Our target is a BrnT family toxin from Alphaproteobacteria.

Here is its sequence: MDFEWDETKRLKNIKKHALDFIDAVVLFSNPHLTGLAKTIDAEERQLATGMIEDVCVNAVFTMRGSTIRIISMRRARDAEKQRYQKIFSS

And here is the nanobody we start from: QVQLQESGGGLVQAGGSLRLSCAASGTTLPIQLAGWYRQAPGKERELVAGILLNGLAMYADSVKSRFTISRDNAKNTVYLQMNSLKPEDTAVYYCAARLNLILRLEYWGQGTQVTVSS

Predicted structure:
Amino acid sequence: MDFEWDETKRLKNIKKHALDFIDAVVLFSNPHLTGLAKTIDAEERQLATGMIEDVCVNAVFTMRGSTIRIISMRRARDAEKQRYQKIFSS
Amino acid sequence: QVQLQESGGGLVQAGGSLRLSCAASGTTLPIQLAGWYRQAPGKERELVAGILLNGLAMYADSVKSRFTISRDNAKNTVYLQMNSLKPEDTAVYYCAARLNLILRLEYWGQGTQVTVSS
Repeated sequence: MDFEWDETKRLKNIKKHALDFIDAVVLFSNPHLTGLAKTIDAEERQLATGMIEDVCVNAVFTMRGSTIRIISMRRARDAEKQRYQKIFSS
Repeated sequence: QVQLQESGGGLVQAGGSLRLSCAASGTTLPIQLAGWYRQAPGKERELVAGILLNGLAMYADSVKSRFTISRDNAKNTVYLQMNSLKPEDTAVYYCAARLNLILRLEYWGQGTQVTVSS
């Protein structure tokens, strides 16, 4: 399993959210939830909710064969974090 | 104290190959997360590839399928195999590494020049 990204999107994501796509390998190496997101331009996007260190993060991604393409990353909102905690905490 | 040393750069013709190495010294801690970055004159530094301790790898679109990142944990060394090189790959290549993912301390090498002639 490999990851890929658009470097322009990576730089924008750092500026907007202070999260770097290189850390996606950490998110996907830890316990994480996946779900469907919007389909945009006939490309199905998925959401992953997981941990990068002590920060709960949502990543938007799509699958290109067996490769995970990272589109964006942001801190999880309270409801998303609570959903994650109910499944993986305790 | 902790030092990252890049090696393997040089001049190569288009279509050729180079293998970059990044060795960590001054520590007994393994590299938890490493990245190869590059910067060409007049351009922003860009992330080329990254690798986690467990071997999961990431690649920028511009190098996917041509470059392979790998690691040798016994040597605390990270490699970048660069195949099918293009003049657009000409840049100074930098290794960056984190030895502790909780502490946001990133160590950087001095850089190694890669020049691809047509």

Every structure and binding outcome that follows is a computer prediction, not a measurement.

We begin with M58I in the binder's CDR2, numbering each chain sequentially rather than by an antibody scheme. Met58 nestles among the target's Phe3, Trp5, Phe21, Ile22 and Val25. Per the model, M58I probably impairs recognition of the target. The variant has no reliable bound structure, so we can only infer that a shorter, branched side chain fits this hydrophobic patch less well than flexible methionine. The starting sequence remains our working design.

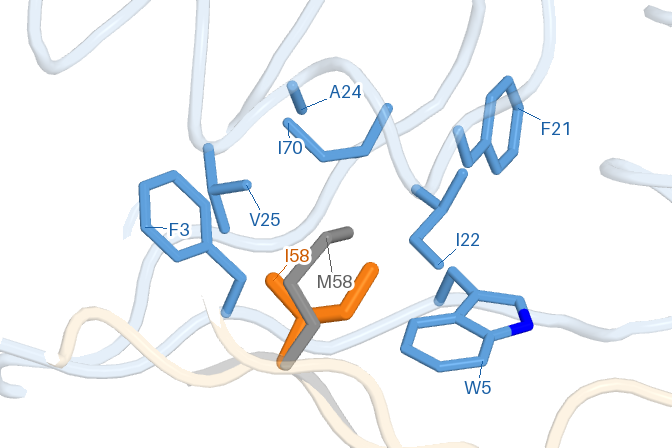
M58I laid onto the earlier pose, with the old side chain gray, the new one orange, and target residues, including Phe3, Trp5 and Phe21, blue. The close-ups each come from a single predicted structure, whose polar contacts are dashed; the text goes by what most predictions agree on, which may be fewer bonds.

Next is L52I, also in CDR2, where leucine rests against the target's Val25. Our calculations indicate that this mutation is about neutral toward complex formation. Isoleucine still meets Val25, and the binder's Leu56 picks up a contact with the target's Met1. Either isomer seems able to supply the packing here, and we stay with leucine.

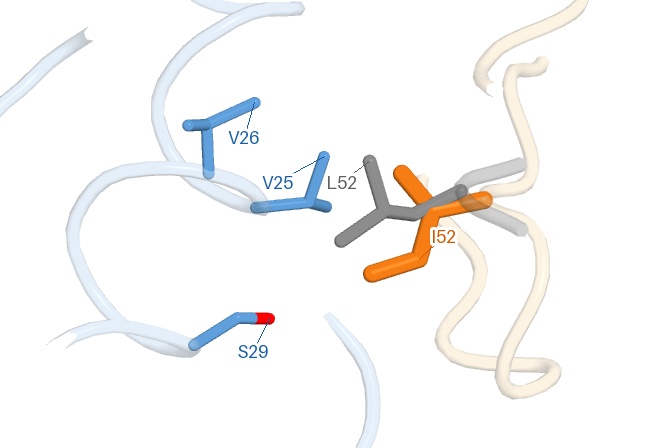
L52I beside the target's Val25, Val26 and Ser29.

Over in CDR3, I102V shortens a residue that makes a backbone hydrogen bond with the target's Glu53. Predicted binding with I102V holds. Valine only grazes Glu53, which suggests that neither that hydrogen bond nor isoleucine's extra carbon contributes much. The working design is unchanged.

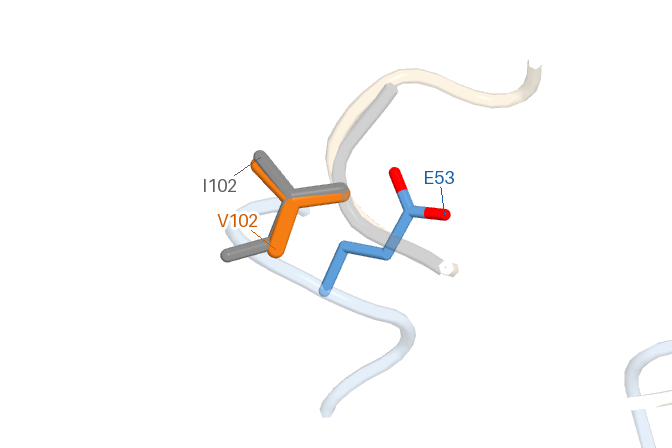
I102V with the target's Glu53.

One position back, L101G removes a side chain that lies against the same target residue, Glu53. With L101G, the binder appears in the model to bind more tightly. Glycine makes no lasting contact itself, but the binder's Leu103 now settles against Glu53. Perhaps the more flexible backbone lets the loop bring this other leucine into a better position. L101G joins the working design.

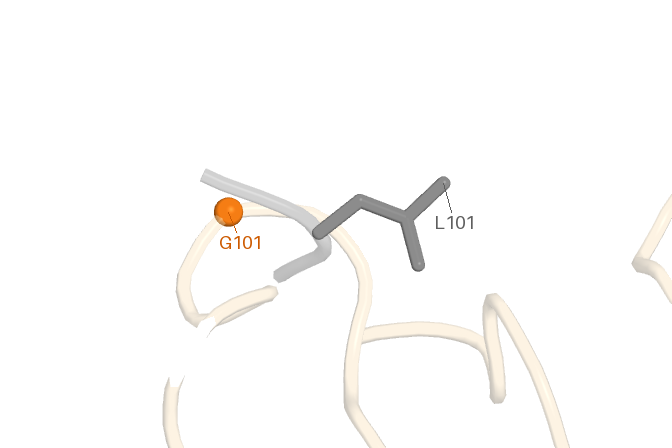
L101G, with the old binder laid onto the new pose and no target residue near enough to draw.

Now take G50W, which puts the largest side chain where a CDR2 glycine just brushes the target's Ile22. Engineered into the working design, this mutation is predicted to loosen binding greatly. No dependable arrangement of the complex emerges. A likely explanation is that the indole ring needs space the target would otherwise occupy, so we keep Gly50.

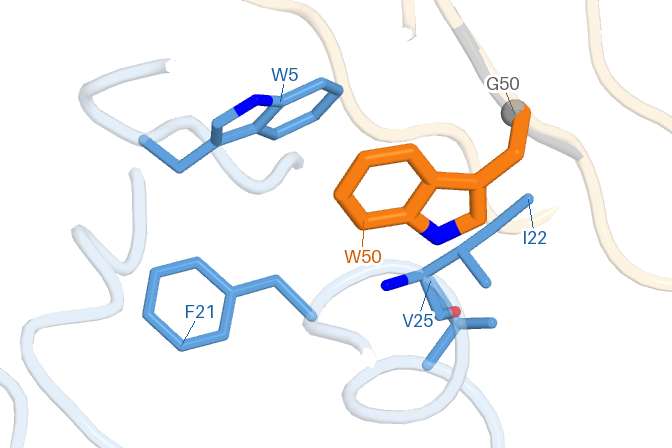
G50W laid onto the earlier pose, with the target's Trp5, Phe21, Ile22 and Val25.

M58V returns us to the methionine surrounded by the target's Phe3, Trp5, Phe21, Ile22 and Val25. Per the model, it probably impairs recognition severely, and the binder can no longer be placed with confidence. Valine branches next to the backbone, as isoleucine does, and is smaller still. Both results suggest that this patch needs reach and flexibility as well as hydrophobicity. Met58 stays.

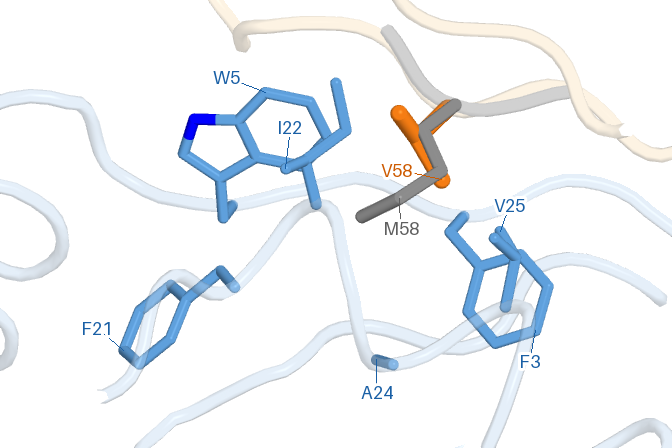
M58V among target residues including Phe3, Trp5, Phe21, Ile22 and Val25.

In R98L, we exchange a CDR3 arginine that forms a salt bridge with the target's Asp23 for leucine. Our calculations indicate that this strongly disfavors complex formation, and they leave the bound structure uncertain. Leucine has no charge to offer the aspartate, so losing the ion pair is a plausible cause. We retain Arg98.

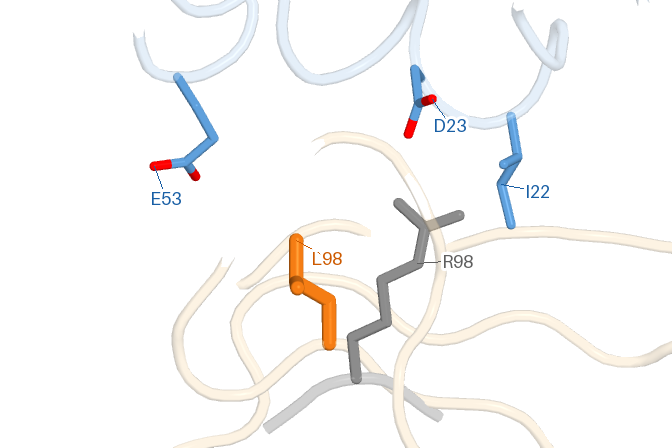
R98L near the target's Ile22, Asp23 and Glu53.

Back in CDR2, L56E replaces a leucine that leans on the target's Phe3 and Val25. Computed binding with L56E worsens sharply. There is no trustworthy structure to inspect, but a carboxylate pays a high price for shedding water, and these nonpolar neighbors would probably give it little in return. The variant is set aside.

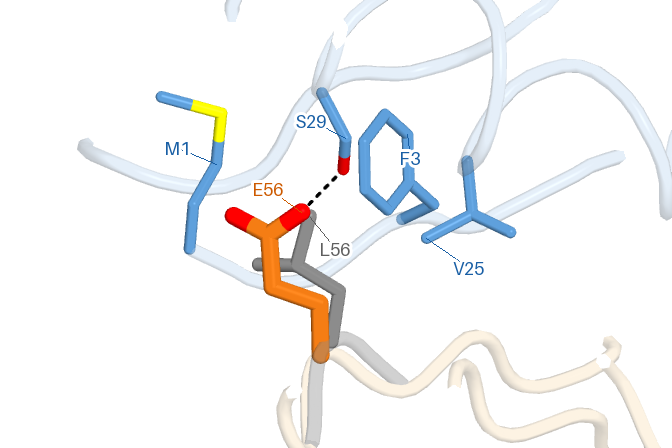
L56E with the target's Met1, Phe3, Val25 and Ser29.

G50Q puts a flexible, polar side chain on the glycine that skims the target's Ile22. With G50Q, the modelled binder appears to bind far less tightly, and it finds no convincing seat on the target. Glutamine and tryptophan differ greatly in chemistry, so their shared outcome points toward a simple lack of room. We leave the glycine in place.

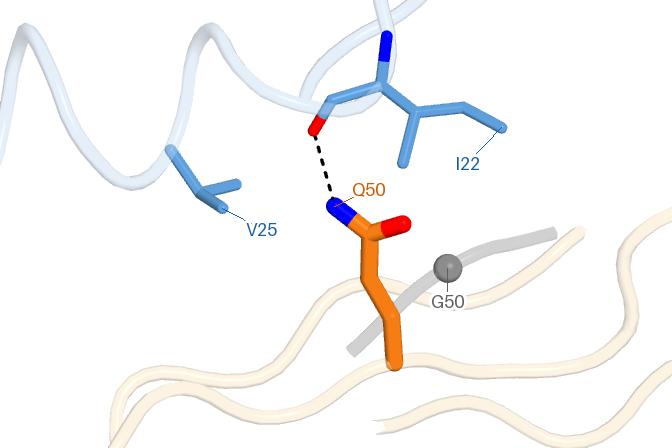
G50Q beside the target's Ile22 and Val25.

With L56I, we keep the size and hydrophobicity of the leucine touching the target's Phe3 and Val25, but move its branch point. Built into the working design, the mutation loosens predicted binding. Isoleucine keeps Phe3 but lets go of Val25. The binder's Leu52 also loses the target's Val26, and its Met58 loses the target's Phe21. Shape, then, seems to matter here alongside nonpolar character, with effects that spread to neighbors. Leu56 remains.

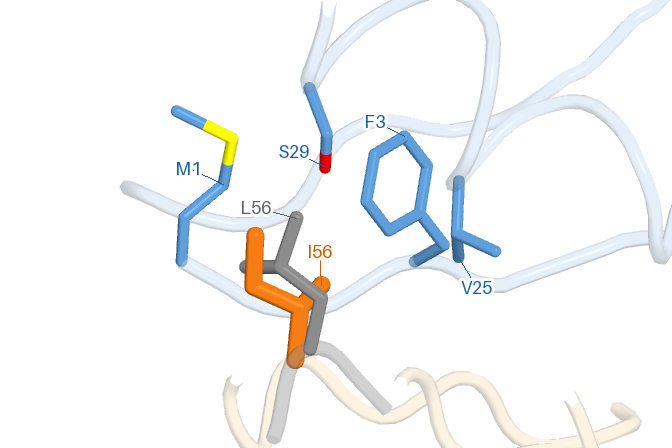
L56I alongside the target's Met1, Phe3, Val25 and Ser29.

N54R brings a long, positive side chain to a CDR2 position where asparagine makes only glancing contact with the target's Ser29. Per the model, N54R probably impairs recognition. Arginine engages Ser29 no better, and the binder's Leu52 slips off the target's Val26. The added bulk may disturb the loop without earning a new interaction, and we keep asparagine.

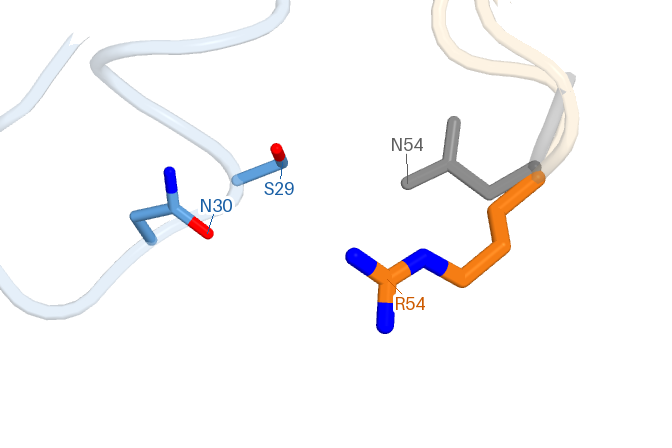
N54R near the target's Ser29 and Asn30.

Let's move to CDR1 and L33S, at a leucine that sits against the target's Ile22. Our calculations indicate that the mutation heavily disfavors complex formation. They yield no clear binding geometry, but small, polar serine presumably cannot cover that hydrophobic side chain as leucine does. The working design keeps Leu33.

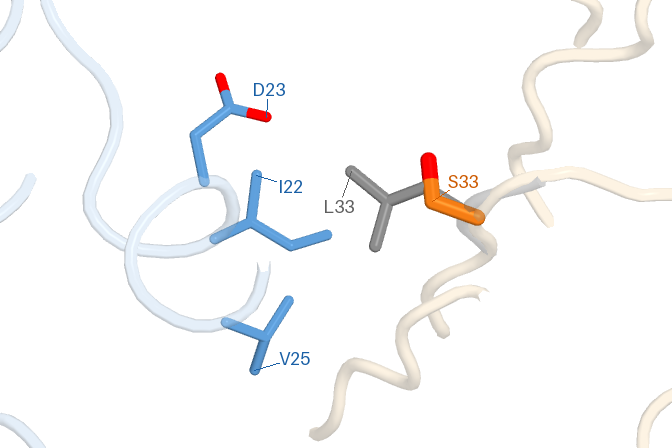
L33S laid onto the earlier pose, with the target's Ile22, Asp23 and Val25.

Next door, Q32R changes a glutamine that has no consistent contact with the target. Predicted binding with Q32R improves greatly. Arg32 forms a salt bridge with the target's Glu53, and the wider interface shifts. The binder's Leu33 now reaches the target's Val26, while in the framework Tyr37 hydrogen-bonds to the target's Asp20 and Glu44 meets the target's Leu11.

Some contacts are given up: the binder's Leu47 and Ala57 lose backbone hydrogen bonds with the target's Glu7 and Phe3, respectively, and the binder's Leu56 also leaves Phe3. The new ion pair plausibly drives the gain, though we cannot separate it from the rearrangement it brings. We carry Q32R forward.

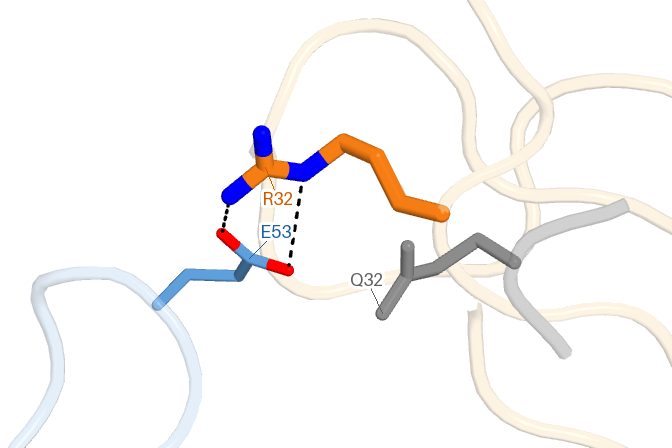
Q32R with the target's Glu53.

R98K keeps a positive charge at the binder's Arg98, which by now forms salt bridges with the target's Asp23 and Glu53 and also lies against Glu53. With R98K, the binder appears in our predictions to bind much less tightly. Lysine holds only Asp23. The contacts that the binder's Leu33, Tyr37 and Glu44 have just gained disappear, and those given up by Leu47, Leu56 and Ala57 return. Charge alone seems insufficient: arginine's longer reach and broad guanidinium group probably let it span the acidic pair. Arg98 stays.

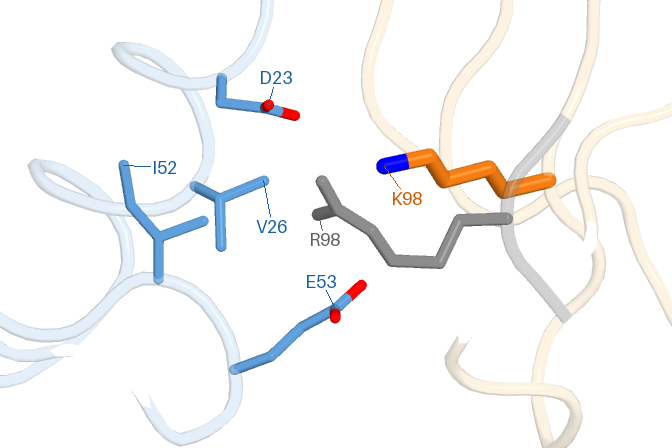
R98K among the target's Asp23, Val26, Ile52 and Glu53.

Now consider L52S, at the CDR2 leucine that currently touches the target's Val25 and Val26. Engineered into the working design, this mutation is predicted to tighten binding. Serine gives up Val26 but stays against Val25 and adds a hydrogen bond to the target's Ser29. The binder's Leu56 gains packing with the target's Phe3 and Phe28, and its Leu47 recovers the backbone hydrogen bond with the target's Glu7. An unfavorable approach of like charges, between the binder's Glu46 and that same Glu7, also eases.

Where isoleucine offers much the same chemistry as leucine, serine supplies a hydroxyl, and its small size may let neighbors settle closer. L52S enters the working design.

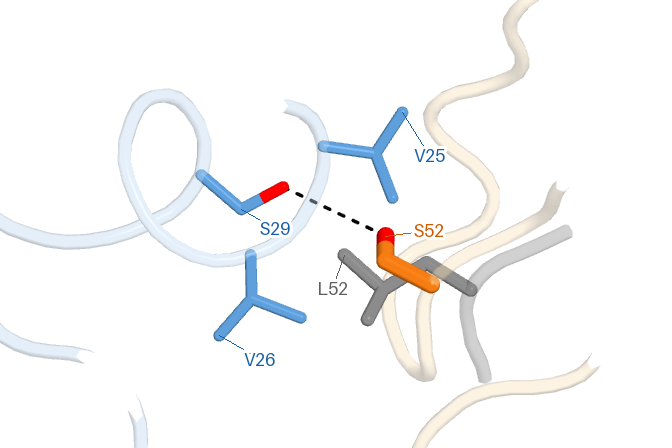
L52S beside the target's Val25, Val26 and Ser29.

R98Y puts an aromatic ring in place of the arginine paired with the target's Asp23 and Glu53. Per the model, this probably damages recognition badly, leaving no well-defined complex. Tyrosine can donate a hydrogen bond but carries no positive charge. Together with leucine and lysine, it suggests that this site needs both the charge and the shape of arginine, which we keep.

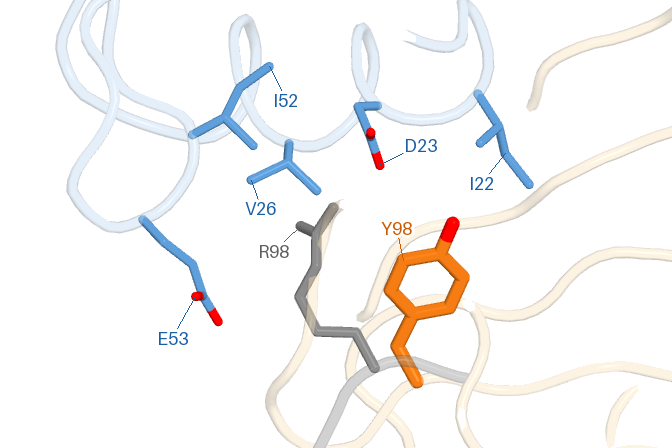
R98Y with target residues including Asp23, Val26 and Glu53.

A57T enlarges a CDR2 alanine that lies just within reach of the target's Met1, Phe3 and Val25. Our calculations indicate that the mutation is essentially neutral toward complex formation. Threonine makes the same faint contacts, so the extra atoms probably find neither a partner nor an obstacle. We stay with alanine.

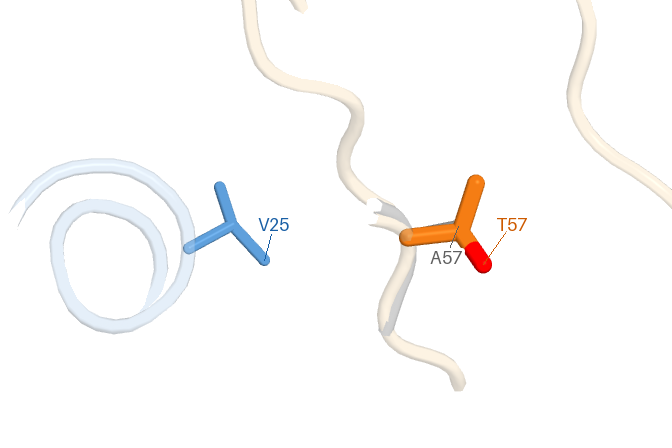
A57T near the target's Val25.

L33M swaps one hydrophobic residue for another at the CDR1 leucine, which now fits against the target's Ile22, Asp23 and Val26. Modelled binding with L33M worsens dramatically, and the binder's placement becomes uncertain. Since serine also fares poorly, the site may need leucine's particular volume and branched shape, although we have no new contacts to confirm that. Leu33 is retained.

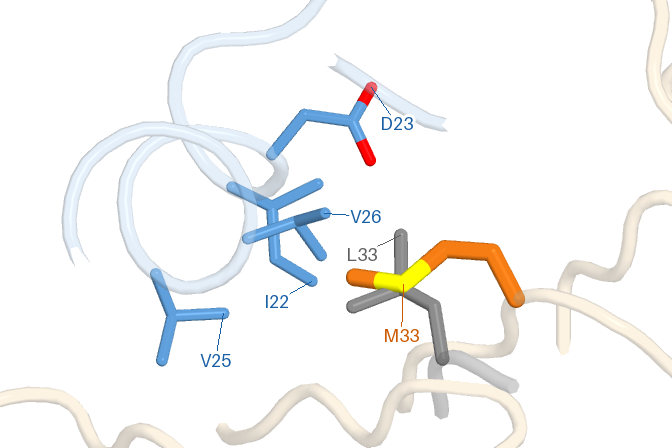
L33M among the target's Ile22, Asp23, Val25 and Val26.

G50F adds a nonpolar ring where the binder's glycine lightly touches the target's Ile22 and Val25. With G50F, the binder appears by our calculations to bind far less tightly, and no credible docking emerges. Even a side chain chemically suited to those neighbors goes the way of tryptophan and glutamine, which strengthens the case for crowding. Gly50 remains.

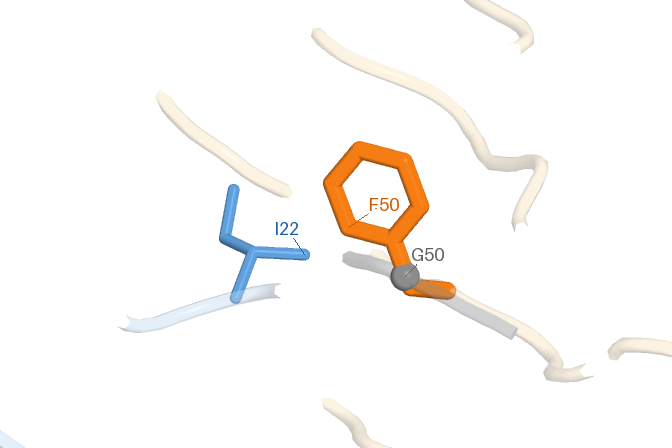
G50F beside the target's Ile22.

The best design therefore carries Q32R, L52S and L101G. Its interface is modelled with confidence, and it is predicted to bind far better than the starting nanobody.

Here is its sequence: QVQLQESGGGLVQAGGSLRLSCAASGTTLPIRLAGWYRQAPGKERELVAGISLNGLAMYADSVKSRFTISRDNAKNTVYLQMNSLKPEDTAVYYCAARLNGILRLEYWGQGTQVTVSS

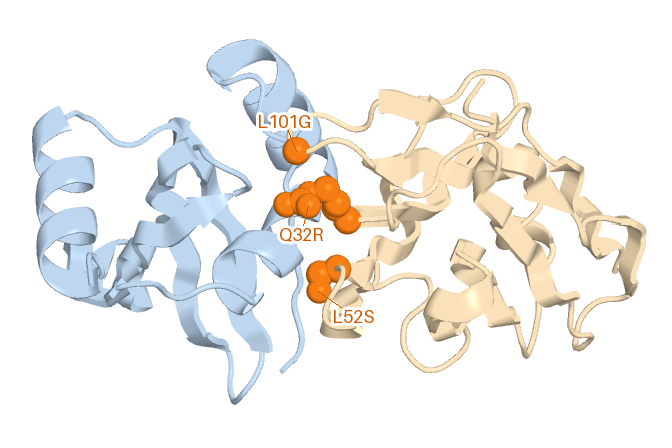
The whole final complex, with the target pale blue, the binder pale orange, and side chains that differ from the start as orange spheres.

So what does this target want from a binder? First, the predictions favor closely fitted hydrophobic side chains. They favor a flexible methionine at binder position 58 for the target's patch of Phe3, Trp5, Phe21, Ile22 and Val25, with leucines at 56 and 33 along its edges and glycine at 50, apparently to leave room. The binder's Tyr37, Leu47, Leu103 and Leu105 extend the modelled interface, though no variant tests them.

Second, they favor well-placed polar partners: arginine at binder position 98 for the target's Asp23 and Glu53, another arginine at 32 for Glu53, and a small serine at 52 for the target's Ser29. In CDR3, they prefer glycine to leucine at 101, while the modest changes tried at 57 and 102 make little difference.

What the predictions advise against is adding a side chain at binder position 50, putting glutamate at 56 or arginine at 54, and trusting a swap because it looks conservative. Lysine for Arg98, methionine for Leu33, and isoleucine for Met58 or Leu56 all preserve the general chemistry, yet each is expected to weaken binding.